# Side-chain changes in a minibinder against a Rhodospirillales pyrophosphokinase

The target is 2-amino-4-hydroxy-6-hydroxymethyldihydropteridine pyrophosphokinase from Rhodospirillales.

Target sequence: MFMILIALGANLPLTDDGSPYDTCFHAVEEMQKIETIHLVAVSSWYRTRPVPPDPTQPDFCNGVVRFSGAPDPVALLEALHEIEARFGRVRSVPNAARTLDLDLIDVNGMVRETGSPILPHPRAHLRTFVLRPLLDVAPDWVHPLLLRPARELFSALPERAEGEIRLW

Starting binder sequence: QNPIADMSFEEKKATVKRLLEEGKKDELVAIKDAYAAERAANGGVLTEDDAQVFLKAMKAVYRLEKQQ

Modelled complex:
Amino acid sequence: MFMILIALGANLPLTDDGSPYDTCFHAVEEMQKIETIHLVAVSSWYRTRPVPPDPTQPDFCNGVVRFSGAPDPVALLEALHEIEARFGRVRSVPNAARTLDLDLIDVNGMVRETGSPILPHPRAHLRTFVLRPLLDVAPDWVHPLLLRPARELFSALPERAEGEIRLW
Amino acid sequence: QNPIADMSFEEKKATVKRLLEEGKKDELVAIKDAYAAERAANGGVLTEDDAQVFLKAMKAVYRLEKQQ
């Protein structure tokens, strides 16, 4: 199954009167400008607590978007890094935490164990805040290296007593 | 069912925009929920056009909730 999966996370607003939710919406709009990929699905948006727990940090807005296409993974990663950089510059706060994280999870089942990007993402299958929204858009996804279904990987994660994830 | 399913892409976009301008939150929620259900029924996918309409509907609902 060919699919492109990109995870989003934001815990800072793009503008002073926005929210991390707005940051995620704007990030999808920017990703749609990448000529080699085409939007197929967007997950619901989820609210998650920082890990490790930190009462001084706002909650994250997380989601996964699914695209079709045949991009060069190096060029795609560079395009995602350029989007992240632009979002950081809009905040204009020196040494501030990153406004937006974009993580490349899977590009058409490619396995790249060296270089950049590493594919599939080396830690995505360990993260509730990735797997939960991923199941919205790719319920039949099989991890291309581990060869395990996403539902199995998700159900194997520890209980989320302190790391609650809920619909935003 | 999806209240705008039979519309063209341009009509779908215009309808979401109009409903946002009119503050019709319940109608926008109905559209959003219909696309989420369709996505779930289709193995996580929509057409490219309907994925864009779904994103716009979610944003519209969020904006109306934020105004409250």

All structures and outcomes described here are computed predictions, not measurements, and real binding may differ.

## Round 1

Binder alanine 51 changes to serine and lysine 59 to isoleucine. Both lie in helix 3, originally against target Leu39 and Phe25, respectively. With these changes, the binder is predicted to grip the target far worse, and neither is kept. No reliable docked arrangement emerges, so contacts cannot explain the loss.

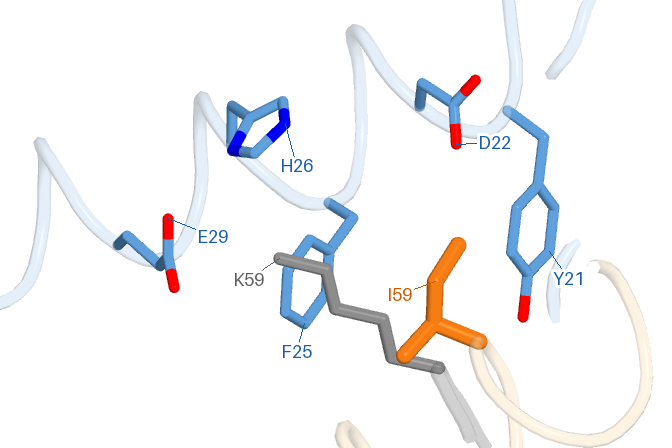
Lysine 59 to isoleucine, with the old side chain gray, the new one orange and target residues, including Phe25, blue. These views use one predicted model apiece and draw its polar contacts as dashes; the discussion ignores those that don't recur across predictions.

## Round 2

Binder glutamine 52, which grazes target Gln32 and Leu39 from helix 3, changes to isoleucine. Under this change, predicted affinity goes up, and the variant becomes the best design so far. Isoleucine rests against target Gln32, probably burying more surface than the flexible, polar glutamine.

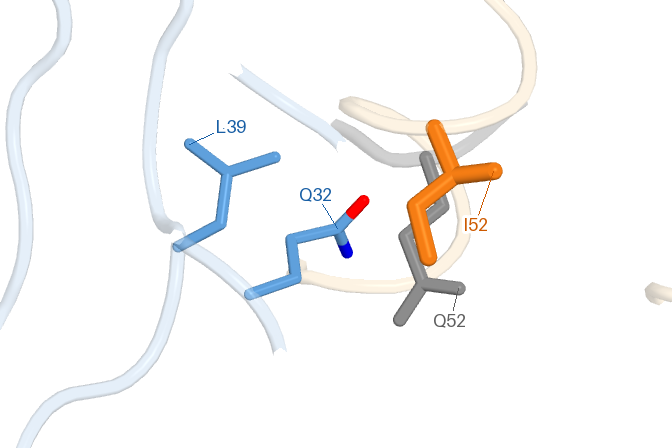
Glutamine 52 to isoleucine, beside target Gln32 and Leu39.

## Round 3

In binder helix 3, tyrosine 62 changes to arginine and lysine 66 to tyrosine. The original tyrosine hydrogen-bonds to target Ser19 and touches Tyr21 and Trp168; the lysine bonds to the target's Asp17 backbone. The prediction classes this pair as strongly affinity-reducing, and it is discarded. The binder can no longer be placed reliably. Losing the ring at 62 may matter, but the two effects cannot be separated.

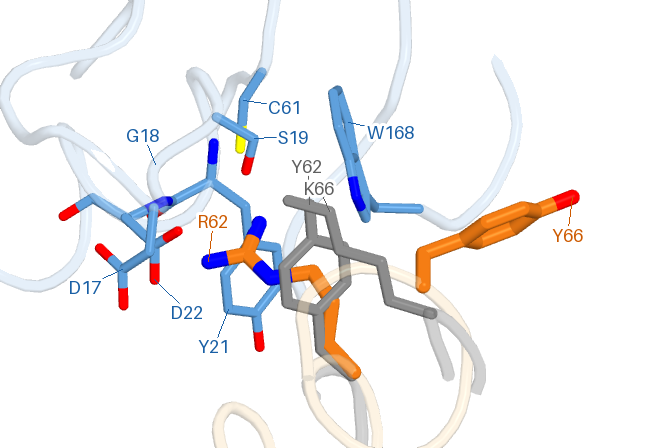
Tyrosine 62 to arginine and lysine 66 to tyrosine, overlaid on the earlier pose near target Asp17, Ser19, Tyr21 and Trp168.

## Round 4

Binder isoleucine 4, a loop residue without lasting target contact, changes to leucine. Checked computationally, this looks like a wash, so isoleucine stays. Leucine also sits apart from the target, which probably explains the result, although binder Arg39 gains a hydrogen bond to target Ser44.

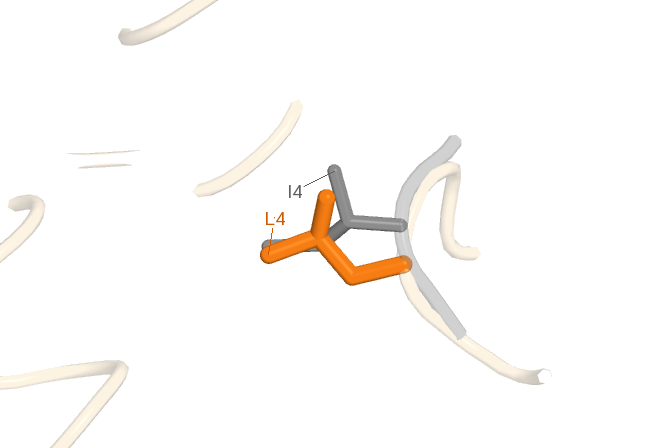
Isoleucine 4 to leucine, with no target residue near enough to show.

## Round 5

Binder glycine 44, in a loop that skims target Ala41, Asp136, Val137 and Pro139, changes to methionine. Predicted binding after this change is reduced, and glycine stays. Methionine settles against the last three, and binder Glu48 reaches target His38. However, binder Arg39 loses its packing on target Ser43 and Asp136 and its salt bridge to the latter. The added bulk may unsettle the loop and its neighbours.

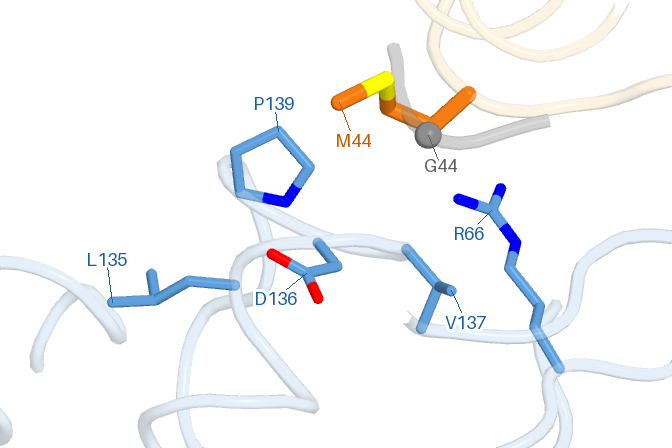
Glycine 44 to methionine, near target Asp136, Val137 and Pro139.

## Round 6

In binder helix 3, leucine 55 changes to threonine and lysine 59 to isoleucine. Leucine covers target Phe25, Val28, Val42 and Trp45, while lysine leans on Phe25. Modelled affinity for this pair is compromised, and neither is kept.

Threonine packs only against target Leu39, and isoleucine makes glancing contacts. The binder shifts: its Gly43 bonds to target Arg151 instead of Arg66, its Tyr62 reaches target Asp22, and its Arg39 loses the salt bridge. Threonine is plausibly too small and polar for the hydrophobic patch, though isoleucine may contribute.

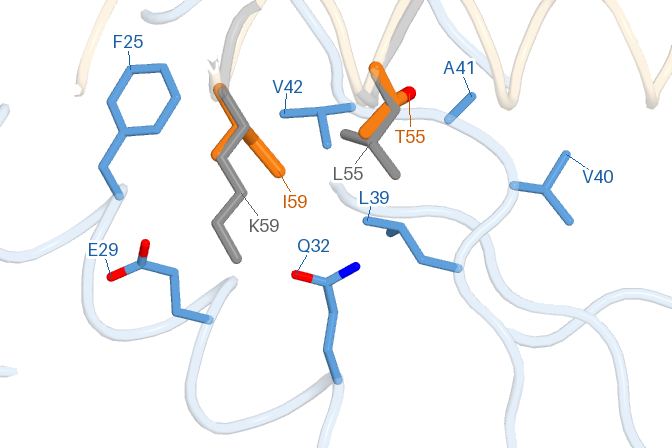
Leucine 55 to threonine and lysine 59 to isoleucine, with the old binder overlaid on the new pose near target Phe25, Leu39 and Val42.

## Round 7

Binder glycine 44 changes to tyrosine and lysine 66 to histidine. The glycine lies lightly against the target around Asp136, and the lysine bonds to target Asp17. With both changes, the binder is expected to grip worse than the best design so far, which stands.

Tyrosine meets target Asp136, Val137 and Pro139, while histidine finds no stable partner. Binder Arg39 again loses its salt bridge, and binder Gly43 its bond to target Arg66. The resemblance to round 5 suggests that bulk at 44 is costly.

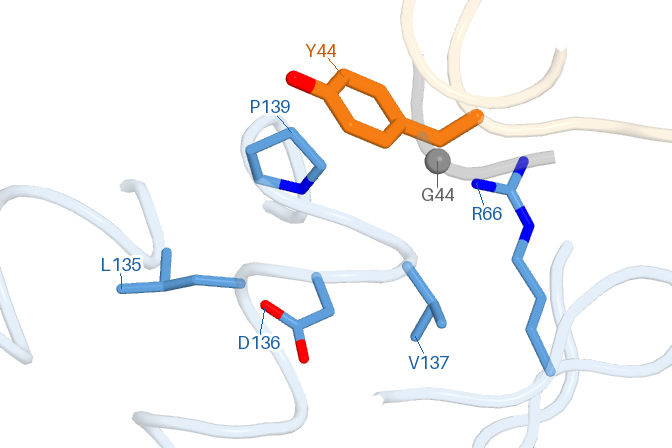
Glycine 44 to tyrosine, near target Arg66, Asp136, Val137 and Pro139.

## Round 8

Binder phenylalanine 54, in helix 3 and now only brushing target Val42, changes to aspartate. Under this change, computed affinity rises sharply, and it is carried forward. Aspartate touches Val42 just as lightly, while binder Arg39 loses its bond to target Val42, packing on Ser43 and salt bridge with Asp136. These contacts do not explain the gain, but they suggest the salt bridge is dispensable.

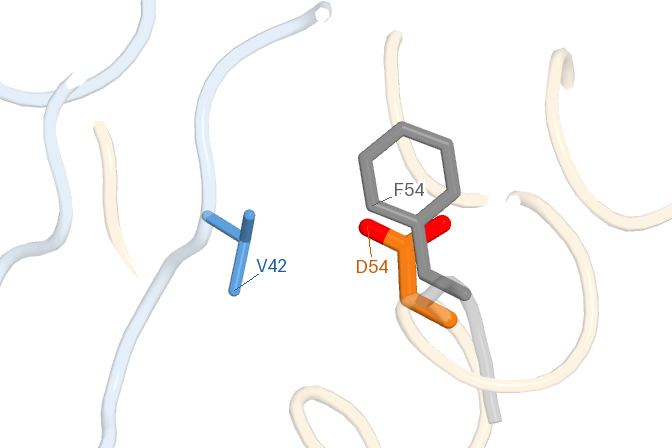
Phenylalanine 54 to aspartate, beside target Val42.

## Round 9

Binder lysine 59 changes to tyrosine and tyrosine 62 to histidine. The lysine rests on target Phe25, and the original tyrosine engages target Ser19, Tyr21 and Trp168. The prediction classes this pair as strongly affinity-enhancing, and both join the best design so far.

Binder Tyr59 spreads across target Tyr21, Asp22 and Phe25. Binder His62 retains the contacts with target Ser19 and Tyr21, and both new residues hydrogen-bond to target Asp22. Rings with polar groups seem to suit this partly aromatic, partly polar surface, though neither change can be credited alone.

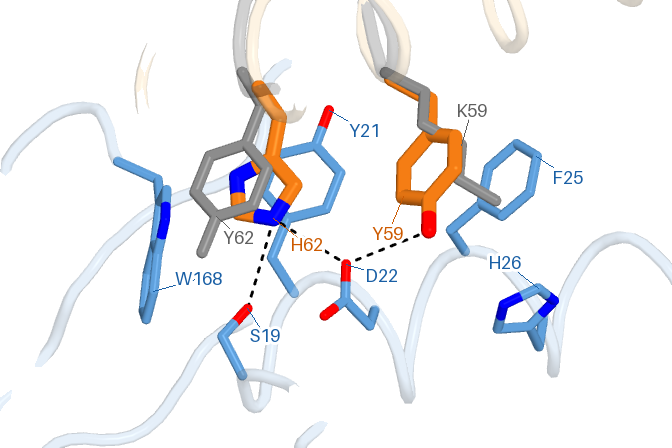
Lysine 59 to tyrosine and tyrosine 62 to histidine, near target Ser19, Tyr21, Asp22 and Phe25.

## Round 10

Binder lysine 66, now salt-bridged to target Asp22, changes to aspartate. In silico, the charge reversal looks about neutral, and lysine stays. Aspartate holds no lasting contact, suggesting that this bridge near the helix end contributes little.

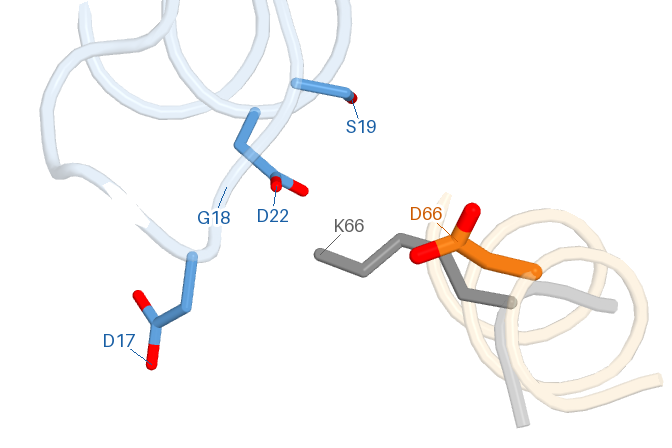
Lysine 66 to aspartate, near target Asp17 and Asp22.

## Round 11

In binder helix 3, glutamate 48 changes to lysine and methionine 58 to glutamate. The original glutamate touches target His38; methionine lies against target Val42 and bonds through its backbone to Tyr21. Predicted binding after these changes is greatly reduced, and both are dropped.

Lysine only grazes the target, and the new glutamate keeps the backbone bond but loses the packing. Binder Arg39 and His62 lose hydrogen bonds to target Asp136 and Ser19, respectively. A charge beside hydrophobic target Val42 is a plausible cost, but either change could be responsible.

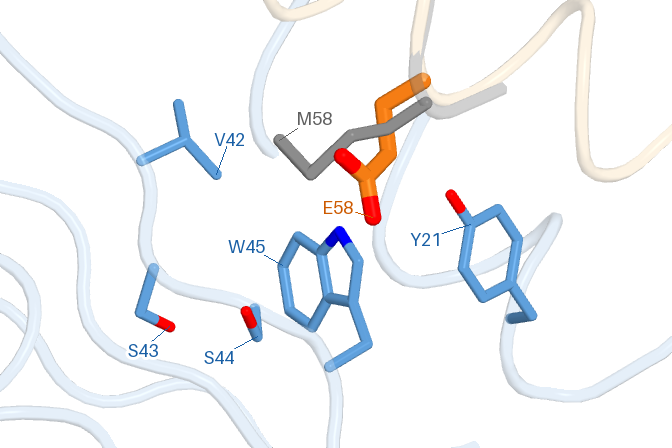
Methionine 58 to glutamate, near target Tyr21, Val42 and Trp45.

## Round 12

Binder alanine 51 changes to isoleucine and leucine 55 to tyrosine. Alanine sits against target Leu39 and Val40, and leucine against target Phe25, Val28 and Val42. Expected affinity for the pair is severely compromised, so neither is kept.

Both positions retain their partners, tyrosine adds target Leu39 and a hydrogen bond to Gln32, and binder His62 reaches target Trp168. Yet binder Leu46 loses its backbone bond with target Val40, and binder Val45 and Arg39 lose contacts with target Arg66 and Asp136, respectively. The larger side chains may prop the loop away from the target's strand.

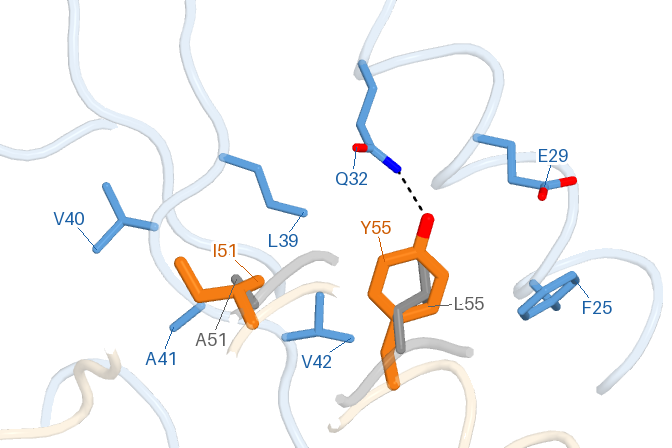
Alanine 51 to isoleucine and leucine 55 to tyrosine, near target Phe25, Gln32, Leu39 and Val40.

## Round 13

Binder tyrosine 59, which covers target Tyr21, Asp22 and Phe25 and hydrogen-bonds to Asp22, changes to phenylalanine. With this change, the binder is predicted to grip about the same, and tyrosine stays. The packing survives without the hydrogen bond, so the ring probably matters more than the hydroxyl.

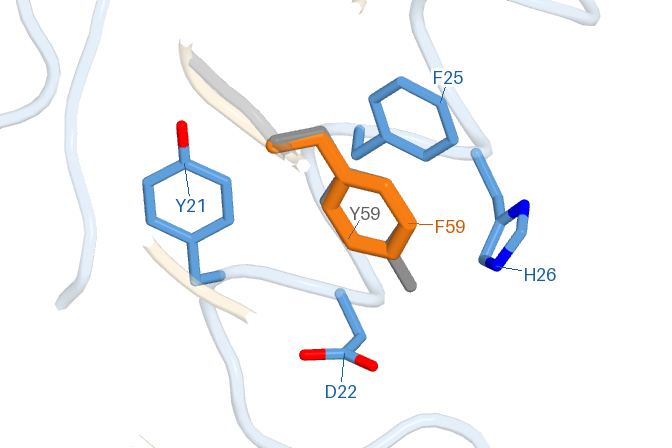
Tyrosine 59 to phenylalanine, beside target Tyr21, Asp22 and Phe25.

## Round 14

Binder lysine 66, paired with target Asp22, changes to isoleucine. Under this change, modelled affinity holds steady, and lysine remains. Isoleucine finds no regular partner, again implying that the salt bridge is optional.

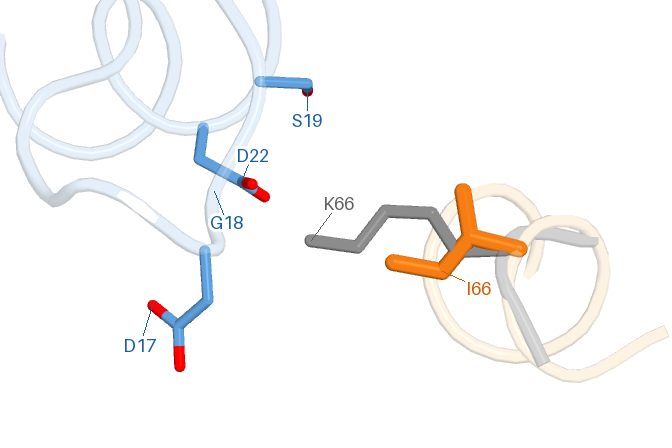
Lysine 66 to isoleucine, near target Asp17 and Asp22.

## Round 15

Binder leucine 55, against target Phe25, Val28 and Val42, changes to methionine. The prediction classes this as affinity-neutral, and leucine stays. Methionine covers the same residues, although binder Glu48 loses its packing on target His38. A flexible hydrophobic side chain of similar size apparently serves equally well.

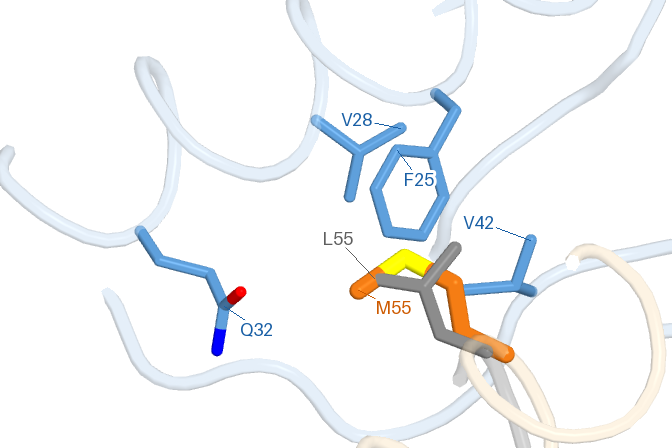
Leucine 55 to methionine, beside target Phe25, Val28 and Val42.

## Round 16

Binder arginine 39 changes to glutamate and valine 45 to isoleucine. From helix 2, arginine hydrogen-bonds to the backbone of target Val42 and Asp136; the loop valine touches target Val40 and Arg66. Checked computationally, the pair looks like a downgrade and is not kept.

Glutamate makes only faint contact, and isoleucine trades target Val40 for Phe2. Glutamate cannot donate arginine's hydrogen bonds and may repel target Asp136, although the isoleucine could also contribute.

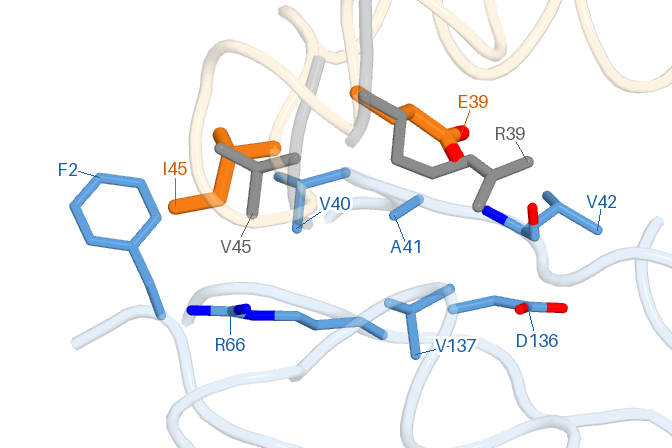
Arginine 39 to glutamate and valine 45 to isoleucine, near target Phe2, Val40, Val42, Arg66 and Asp136.

## The best design and what the target favors

The best design overall comes from round 9 and is predicted to bind far better than the start. It carries glutamine 52 to isoleucine, phenylalanine 54 to aspartate, lysine 59 to tyrosine and tyrosine 62 to histidine.

Final binder sequence: QNPIADMSFEEKKATVKRLLEEGKKDELVAIKDAYAAERAANGGVLTEDDAIVDLKAMYAVHRLEKQQ

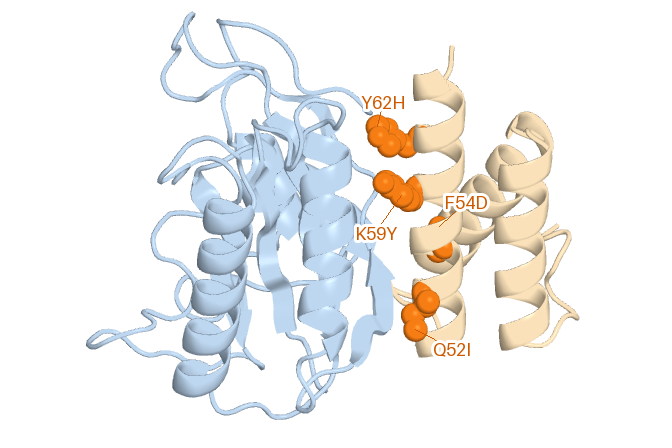
The final complex, with the target pale blue, the binder pale orange and side chains that differ from the start as orange spheres.

Along binder helix 3, the predictions favor leucine or methionine at 55 against target Phe25, Val28 and Val42, and tyrosine or phenylalanine at 59 over target Tyr21 and Phe25. They also favor isoleucine at 52 and, for unclear reasons, aspartate at 54. Paired changes suggest, less firmly, a small alanine at 51, hydrophobic methionine at 58 and a hydrogen-bonding ring such as histidine at 62.

Outside that helix, they favor keeping binder Arg39 as a hydrogen-bond donor and the loop from Gly43 to Leu46 seated against target Val40 and Arg66. Binder position 66 tolerates varied chemistry in the final design. Bulk at 44, joint enlargement of 51 and 55, and polar replacements at 55 or 58 all accompany weaker predicted binding and are best avoided, even where they add contacts.